# Tuning a minibinder against PaiA

The target is PaiA, a transcription repressor of sporulation, septation and degradation.

Target sequence: MTEIIRQVKKEEVEQLHAIAKRTFYETFKESYSDKDFEAFFASAYNIEQLEKEVAQIYSFHYFYEVNSKIVGYLKLDINDAQTEDKGDDYLEIQRIYFGKAYQGGGRGKQFIELAIQKAIKYHKSKVWLGVWKHNLQAMDFYDKMDFHVTVTHEFYTGDVIDKDLIMEKVL

Starting minibinder: MLLYALRLAIRFLAHFMEESGVSSYEARKVLRELEEIAEKLKDKDDEELSEEERAKINDLIYRAFMVMFFSASSSQ

Here is the predicted structure of the unmutated complex.
Amino acid sequence: MTEIIRQVKKEEVEQLHAIAKRTFYETFKESYSDKDFEAFFASAYNIEQLEKEVAQIYSFHYFYEVNSKIVGYLKLDINDAQTEDKGDDYLEIQRIYFGKAYQGGGRGKQFIELAIQKAIKYHKSKVWLGVWKHNLQAMDFYDKMDFHVTVTHEFYTGDVIDKDLIMEKVL
Amino acid sequence: MLLYALRLAIRFLAHFMEESGVSSYEARKVLRELEEIAEKLKDKDDEELSEEERAKINDLIYRAFMVMFFSASSSQ
């Protein structure tokens, strides 16, 4: 019964890509043709780019493992790797995911603590993330971790206005 | 085939988000950008695409896959 967080390695990207591709195919094959999958993966499959992104010096990729099973994933970015121009004083939590069965139980907090450790290591004073306005569970979690809304991004999908929030934590 | 792949990326990402429960800021942003460029290019054929348009489409399709890829890997 072992829970560990470990860094994603460049050499495992190809194997993980193949597993993800197969899992995706098995999940959706009843709704889409083989030609659909071929067309999509011809553009999406760029193993060289994937390997470069995992090796990117300003991005950090982690898996959460429970009994050697990958159940969560975290991507952190600093400097020019951030998805928005926040400048050199920030660390971004770009991706933070857990399988539905593994949400809760303090696992998300461990990922946030790792992000804080990385921010301190790289002399960043702030951590930021984006969250959808209707993801009330995530917003409650980040609020408890002392993140606060600082920016609202408004987006249009046709005539409908939708909102995403930027939440920040000062360290 | 690039514009076809673009429309598939939209369908796959939207379906993935609903089935997996992944509704992250990045996933929503990528889906929105995919839909915007698909609407902008709806009257074009692949041969009519500029180098800039091709690069943008390929970048978005790749980003859609990255969101799904790492989430799918974490669910093993």
């Amino acid at each position: 019964m072992t829970e560990i967080i470990r860094q994603v390695k460049k050499e495992e990207v190809e194997q993980l890509h193949a597993i993800a591709k197969r899992t995706f195919y098995e999940t959706f094959k009843e709704s889409y043709s083989d030609k659909d999958f071929e067309a999509f993966f011809a553009s999406a499959y760029n193993i060289e780019q994937l390997e470069k992104e995992v090796a990117q010096i300003y991005s950090f990729h982690y898996f959460y493992e429970v009994n050697s099973k990958i159940v969560g994933y975290l991507k952190l970015d600093i400097n020019d790797a951030q998805t928005e121009d926040k400048g050199d004083d920030y660390l971004e939590i770009q991706r933070i995911y857990f399988g539905k069965a593994y949400q809760g139980g303090g696992r998300g907090k461990q990922f946030i603590e790792l992000a804080i450790q990385k921010a301190i290591k790289y002399h960043k004073s702030k951590v930021w993330l984006g969250v959808w306005k209707h993801n009330l569970q995530a917003m409650d979690f980040y609020d408890k971790m002392d993140f606060h809304v600082t920016v609202t991004h408004e987006f249009y999908t046709g005539d409908v206005i939708d909102k995403d929030l930027i939440m920040e934590k000062v360290l | 085939m690039l514009l076809y792949a673009l429309r598939l990326a939209i369908r796959f990402l939207a379906h993935f988000m609903e089935e997996s429960g992944v509704s992250s800021y990045e996933a929503r942003k990528v889906l929105r950008e995919l839909e915007e460029i698909a609407e902008k290019l709806k009257d074009k054929d692949d041969e009519e695409l500029s180098e800039e348009e091709r690069a943008k489409i390929n970048d978005l399709i790749y980003r859609a896959f990255m969101v799904m890829f790492f989430s799918a890997s974490s669910s093993q």

All structures and binding effects described here are computed predictions, not measurements.

## Trial 1: L2G and R28Y

With L2G and R28Y, predicted binding is reduced, so the starting design remains the baseline. Binder R28, on helix 2, forms salt bridges with target D162 and D164. Tyrosine still rests against target W132 but has no charge to offer those acids, a likely cost. L2G removes only a glancing contact, though glycine may also loosen helix 1.

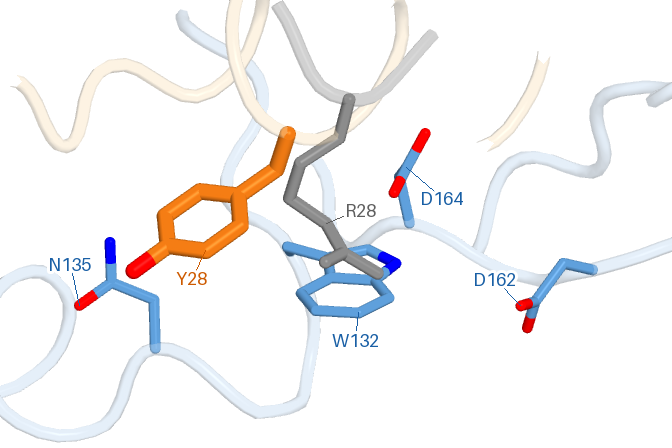
R28Y beside target W132, D162 and D164, with the old side chain in gray, the new one in orange and target residues in blue. These views use one predicted model apiece and draw its polar contacts as dashes; a bond that most other predictions lack is treated as absent in the text.

## Trial 2: F16W and S75N

F16W and S75N make the modelled interaction stronger, and both enter the baseline. On helix 1, the phenylalanine only grazes target F28, whereas the larger tryptophan reaches target T23 and F24, plausibly burying more nonpolar surface. Binder N75, in the tail, meets target G99, and binder H15 gains a hydrogen bond to target Y32.

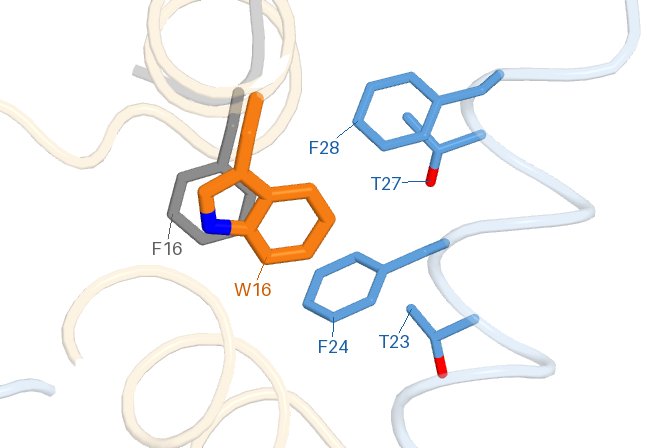
F16W with target T23, F24, T27 and F28.

## Trial 3: S20T, Y25R and S73G

The design carrying S20T, Y25R and S73G is less likely to bind, by the model, and is set aside. Binder R25, on helix 2, makes salt bridges with target E84 and D164, but binder R32 loses its own to D164, and binder E26 loses a hydrogen bond to target Q94. S73G gives up contact with target F63, while position 20 stays marginal. These losses may outweigh the new charge pairs.

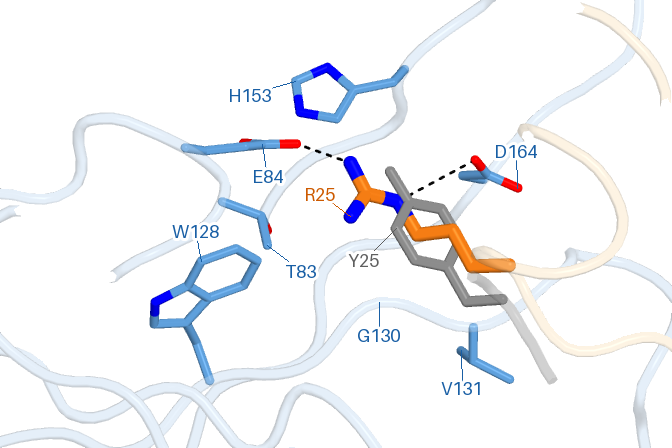
Y25R among target E84, G130, H153 and D164.

## Trial 4: Y25R, V67I and F69S

Predicted binding is improved by Y25R, V67I and F69S, which are carried forward. The binder shifts its pose, and its R25 pairs with target E84 and hydrogen-bonds to target H153. On helix 3, F69S trades broad contact with target L16, H17, A20 and L50 for a hydrogen bond to the A20 backbone, perhaps letting the helix settle differently. Binder I67 stays peripheral. Y25R also appears in trial 3, so its value may depend on its companions.

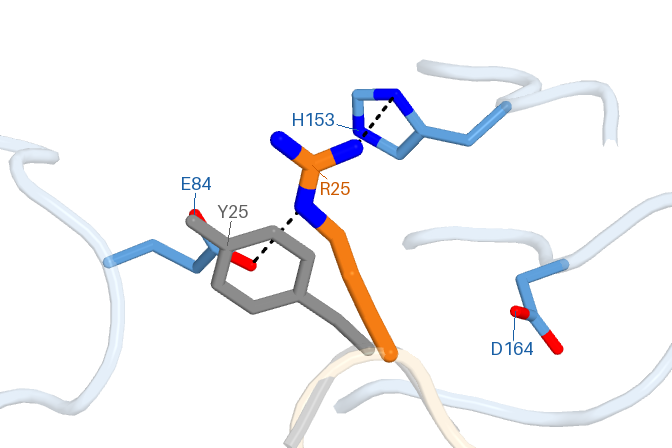
Y25R with target E84, H153 and D164, the old binder overlaid on the new pose.

## Trial 5: S23R, S24T and N58K

Together, S23R, S24T and N58K are expected to help, and they join the baseline. In the loop before helix 2, binder R23 keeps the serine's contact with target W132 and adds a salt bridge to target D162. A long, positive side chain suits an aromatic ring flanked by acids, making this the likeliest contributor. Binder T24 and K58 only skim the target.

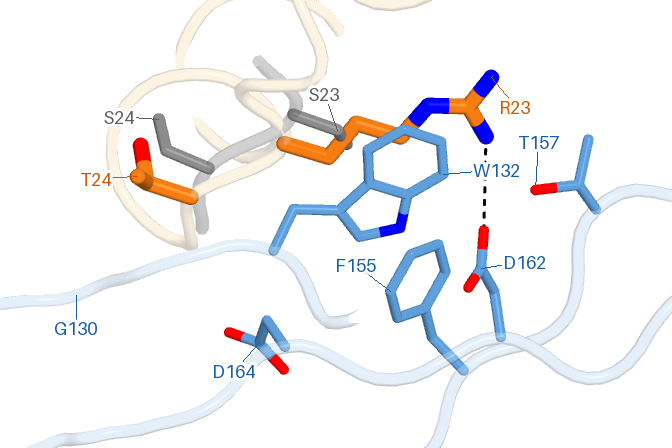
S23R and S24T near target G130, W132, D162 and D164.

## Trial 6: L2A, F70L and S73T

L2A, F70L and S73T leave predicted binding essentially unchanged, and the baseline stands. At the end of helix 3, binder F70 sits among target L16, I19, A20, Y73, R95 and Y97. Leucine retains A20 and the tyrosines, suggesting that a smaller hydrophobic side chain can serve here. Binder positions 2 and 73 have little contact before or after.

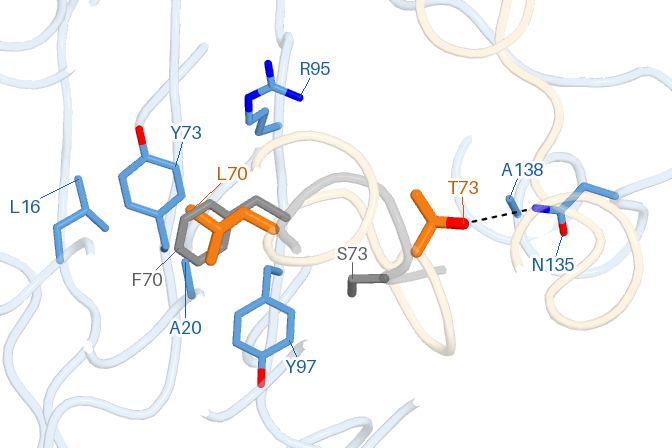
F70L and S73T with target A20, Y73, Y97 and N135.

## Trial 7: M1L and Y4M

The modelled interaction gets much weaker with M1L and Y4M, so neither is kept. Binder Y4, early in helix 1, hydrogen-bonds to target D36. Methionine preserves the contact with target A39 but has no hydroxyl to donate that bond. Farther away, binder E26 loses its salt bridge to target R95. Since position 1 is marginal with either residue, losing the tyrosine is the more probable cause.

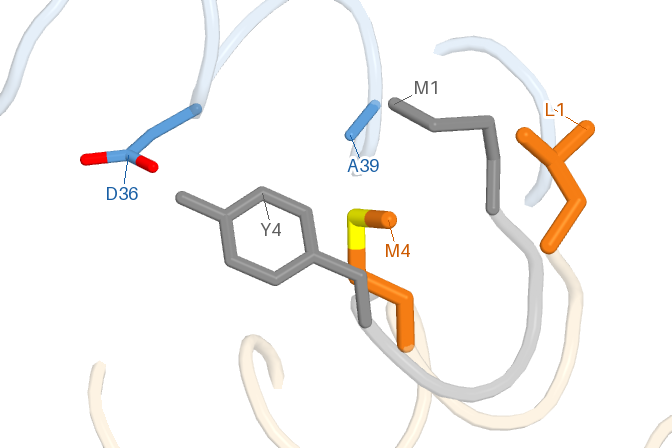
Y4M and M1L with target D36 and A39.

## Trial 8: F12L and Y62E

The F12L and Y62E variant is far inferior by the score and is discarded. Binder F12, on helix 1, nestles among target F24, F28, Y32, F37 and F40, and leucine no longer reaches F37. On helix 3, binder Y62 lies against target N46 and Q49 and hydrogen-bonds to target E53. Glutamate gives up those contacts and puts a negative charge beside E53. Poorer filling and repulsion could both contribute.

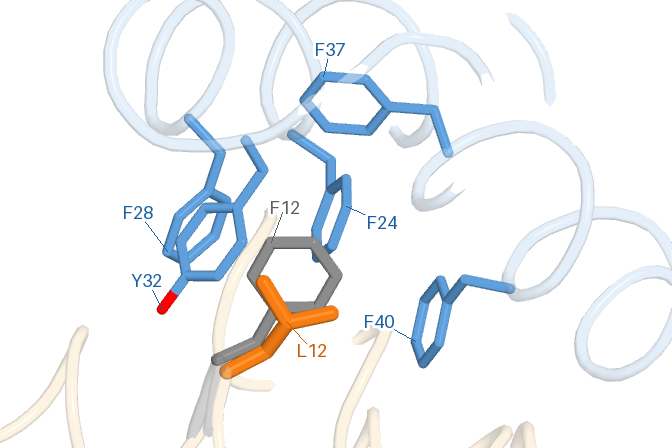
F12L among target F24, F28, Y32, F37 and F40.

## Trial 9: E19M, M68A and S71G

With E19M, M68A and S71G, the design is more likely to bind, by the model, and becomes the baseline. Binder E19, on helix 1, has no stable contact, whereas methionine lies against target T27 and F28. Binder A68 keeps target F24 but relinquishes F28, so the nonpolar methionine may be taking over space that M68A frees. The gain comes despite S71G removing a hydrogen bond to target R95.

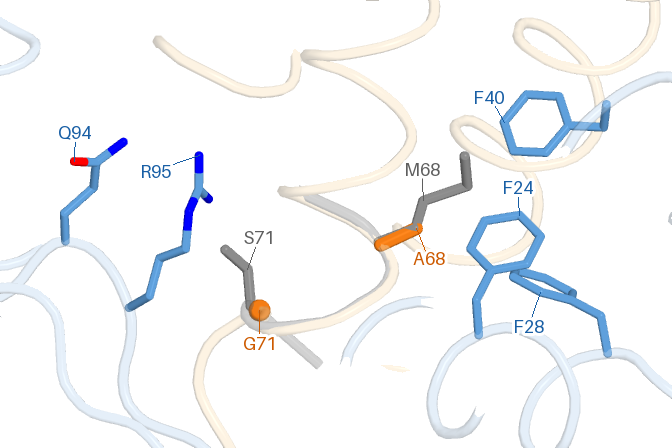
M68A and S71G with target F24, F28 and R95.

## Trial 10: S20V, R23E and F65W

Predicted binding is sharply reduced by S20V, R23E and F65W, and all are dropped. R23E places a negative charge near target D162, where repulsion is likely. On helix 3, binder W65 keeps the phenylalanine's neighbours, including target H17, F24, F40 and F41, and adds a hydrogen bond to the backbone of target A20. Position 20 makes no stable contact either way. The charge reversal is the clearest suspect, though tryptophan's bulk could also matter.

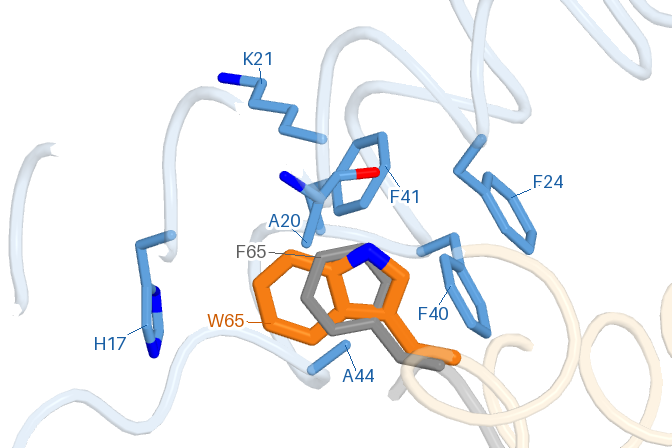
F65W among target H17, A20, F24, F40 and F41.

## Trial 11: R11E, H15W and Q76V

R11E, H15W and Q76V are expected to hurt as a set, so the baseline holds. On helix 1, binder H15 touches target F28 and hydrogen-bonds to target Y32, while tryptophan retains only F28. Binder E11 forms its own hydrogen bond to Y32, replacing the arginine's packing, and the terminal V76 moves from target F98 to I96 and F141. These new contacts apparently do not repay the losses.

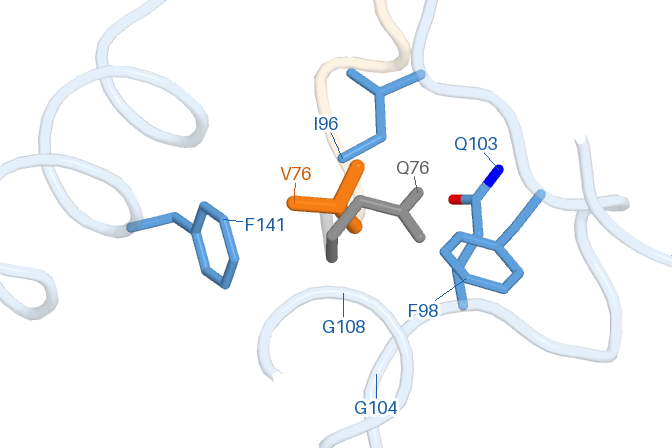
Q76V with target I96, F98 and F141.

## Trial 12: A5V, S20K and F70Q

Combining A5V, S20K and F70Q weakens the modelled interaction, and none is retained. Polar glutamine makes only faint contacts where binder F70 is well seated. Given that leucine is tolerated in trial 6, this site probably needs hydrophobic character more than a ring. Binder V5 fits more closely against target A39, F40 and S43, and binder K20 merely brushes target T27.

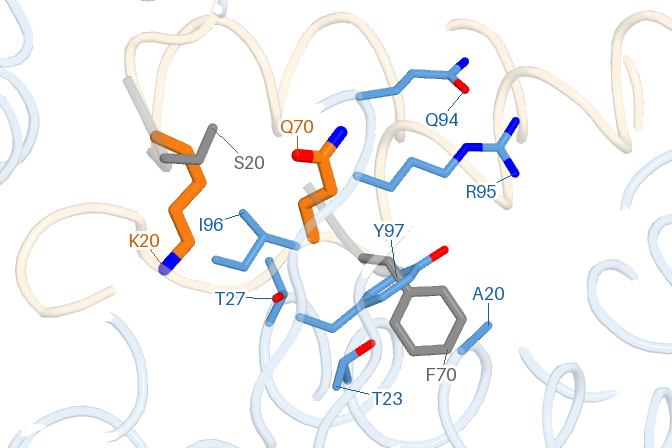
F70Q and S20K near target A20, T27, R95 and Y97.

## Trial 13: R25Y, M66Q and A72P

Predicted binding is about the same after R25Y, M66Q and A72P, leaving the baseline in place. Tyrosine at binder position 25 still touches target E84, but the salt bridge goes, along with contacts to target H153 and D164. Binder positions 66 and 72 remain peripheral. The contacts do not explain why these losses cost so little, but the arginine appears dispensable here.

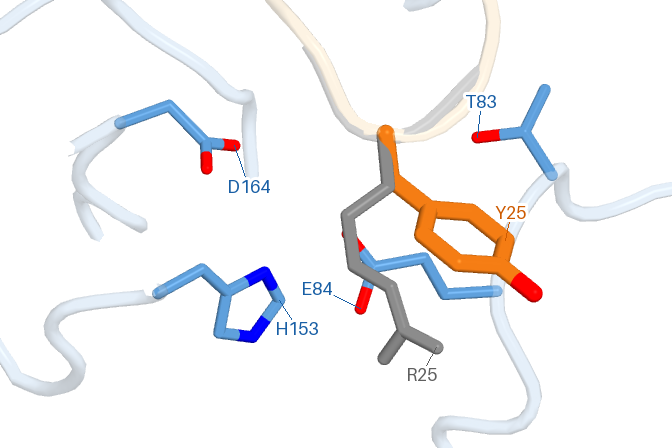
R25Y with target E84, H153 and D164.

## Trial 14: I67F, G71L and A72S

I67F, G71L and A72S give a design that is inferior by the score and is not adopted. The bulkier binder F67 and L71, around the end of helix 3, find no stable partners, and binder S72 only grazes target Y97 and Q103. Binder M19 loses target T27, and binder E26 loses its salt bridge to target R95, so the harm may be indirect.

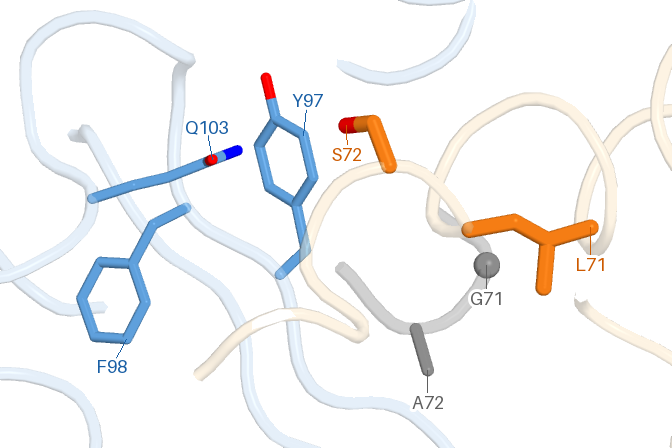
A72S and G71L near target Y97, F98 and Q103, the old binder overlaid on the new pose.

## Trial 15: R23S, R25Y and M66Q

With R23S, R25Y and M66Q, the design is much less likely to bind, by the model, and the baseline stays. Binder S23 still touches target W132, Y25 hydrogen-bonds to target E84, and Q66 remains marginal. However, the pose shifts: binder R28 leaves target F155, and binder F70 leaves target I19 and R95. R25Y and M66Q are tolerated alongside A72P in trial 13, which points toward R23S, or toward removing both arginines from this acidic region at once.

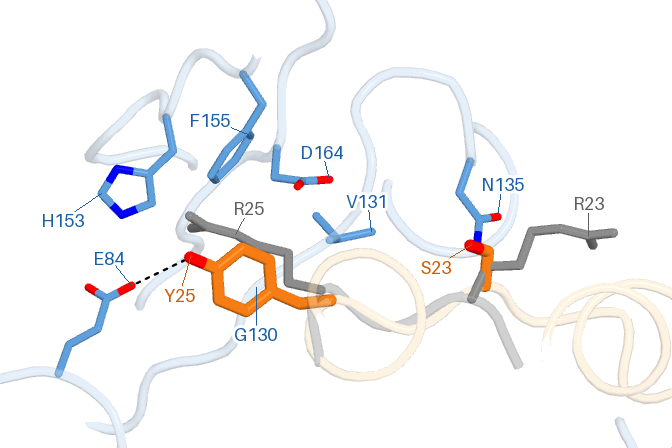
R25Y and R23S with target E84, H153, F155 and D164, the old binder overlaid on the new pose.

## Trial 16: L8K, F12M and Q76Y

L8K, F12M and Q76Y reduce predicted binding and are not carried forward. On helix 1, binder K8 gains a salt bridge to target D36 but loses the leucine's contact with target F40. Binder M12 reaches the same aromatic residues as phenylalanine, though a flexible chain may fit them less snugly. Binder Y76 swaps target F98 for Q137, A138 and F141. No single substitution can be blamed.

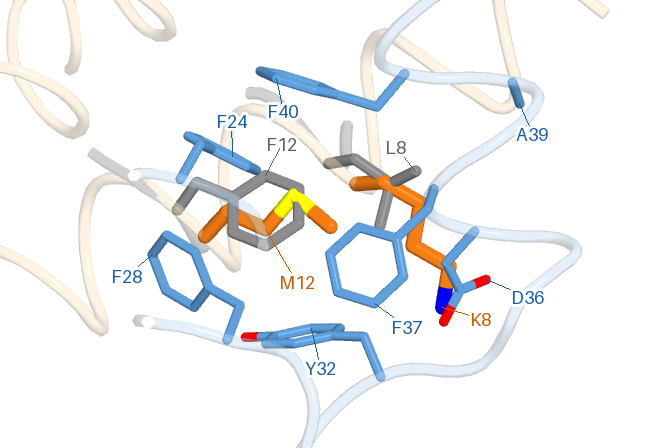
F12M and L8K with target F24, F28, Y32, D36, F37 and F40.

## What the predictions favor

The best design comes from trial 9 and is far superior to the start by the score, with a confidently predicted interface. It carries F16W, E19M, S23R, S24T, Y25R, N58K, V67I, M68A, F69S, S71G and S75N.

Final sequence: MLLYALRLAIRFLAHWMEMSGVRTREARKVLRELEEIAEKLKDKDDEELSEEERAKIKDLIYRAFMIASFGASSNQ

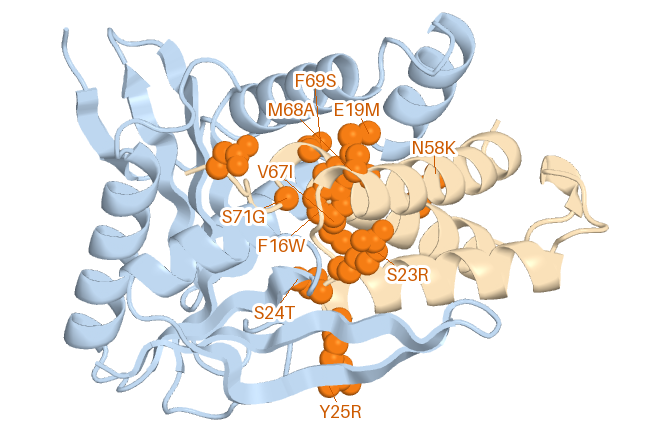
The final complex, with the target in pale blue, the binder in pale orange and side chains that differ from the start as orange spheres.

Because substitutions come in groups, preferences at single positions are inferences. The predictions favor hydrophobic coverage of the target's aromatic patch, F24, F28, Y32, F37, F40 and F41, supplied by binder L8, F12, W16, M19 and F65. Small residues suit binder positions 68 and 69, while position 70 appears to need phenylalanine or leucine against target A20, Y73 and Y97.

Around that core, the model favors hydrogen-bonding rings: binder Y4 for target D36, H15 for target Y32, and Y62 for target E53. It also favors positive charge toward the target's acidic region around D162 and D164, from binder R23 and R28, while binder E26 pairs with target R95. Binder position 25 can take arginine or tyrosine, depending on context.

The changes to avoid, by these predictions, are acids facing target E53 or D162, polar replacements at binder positions 8 and 70, loss of the rings at 4 and 12, and extra bulk at 67 and 71 that finds no partner.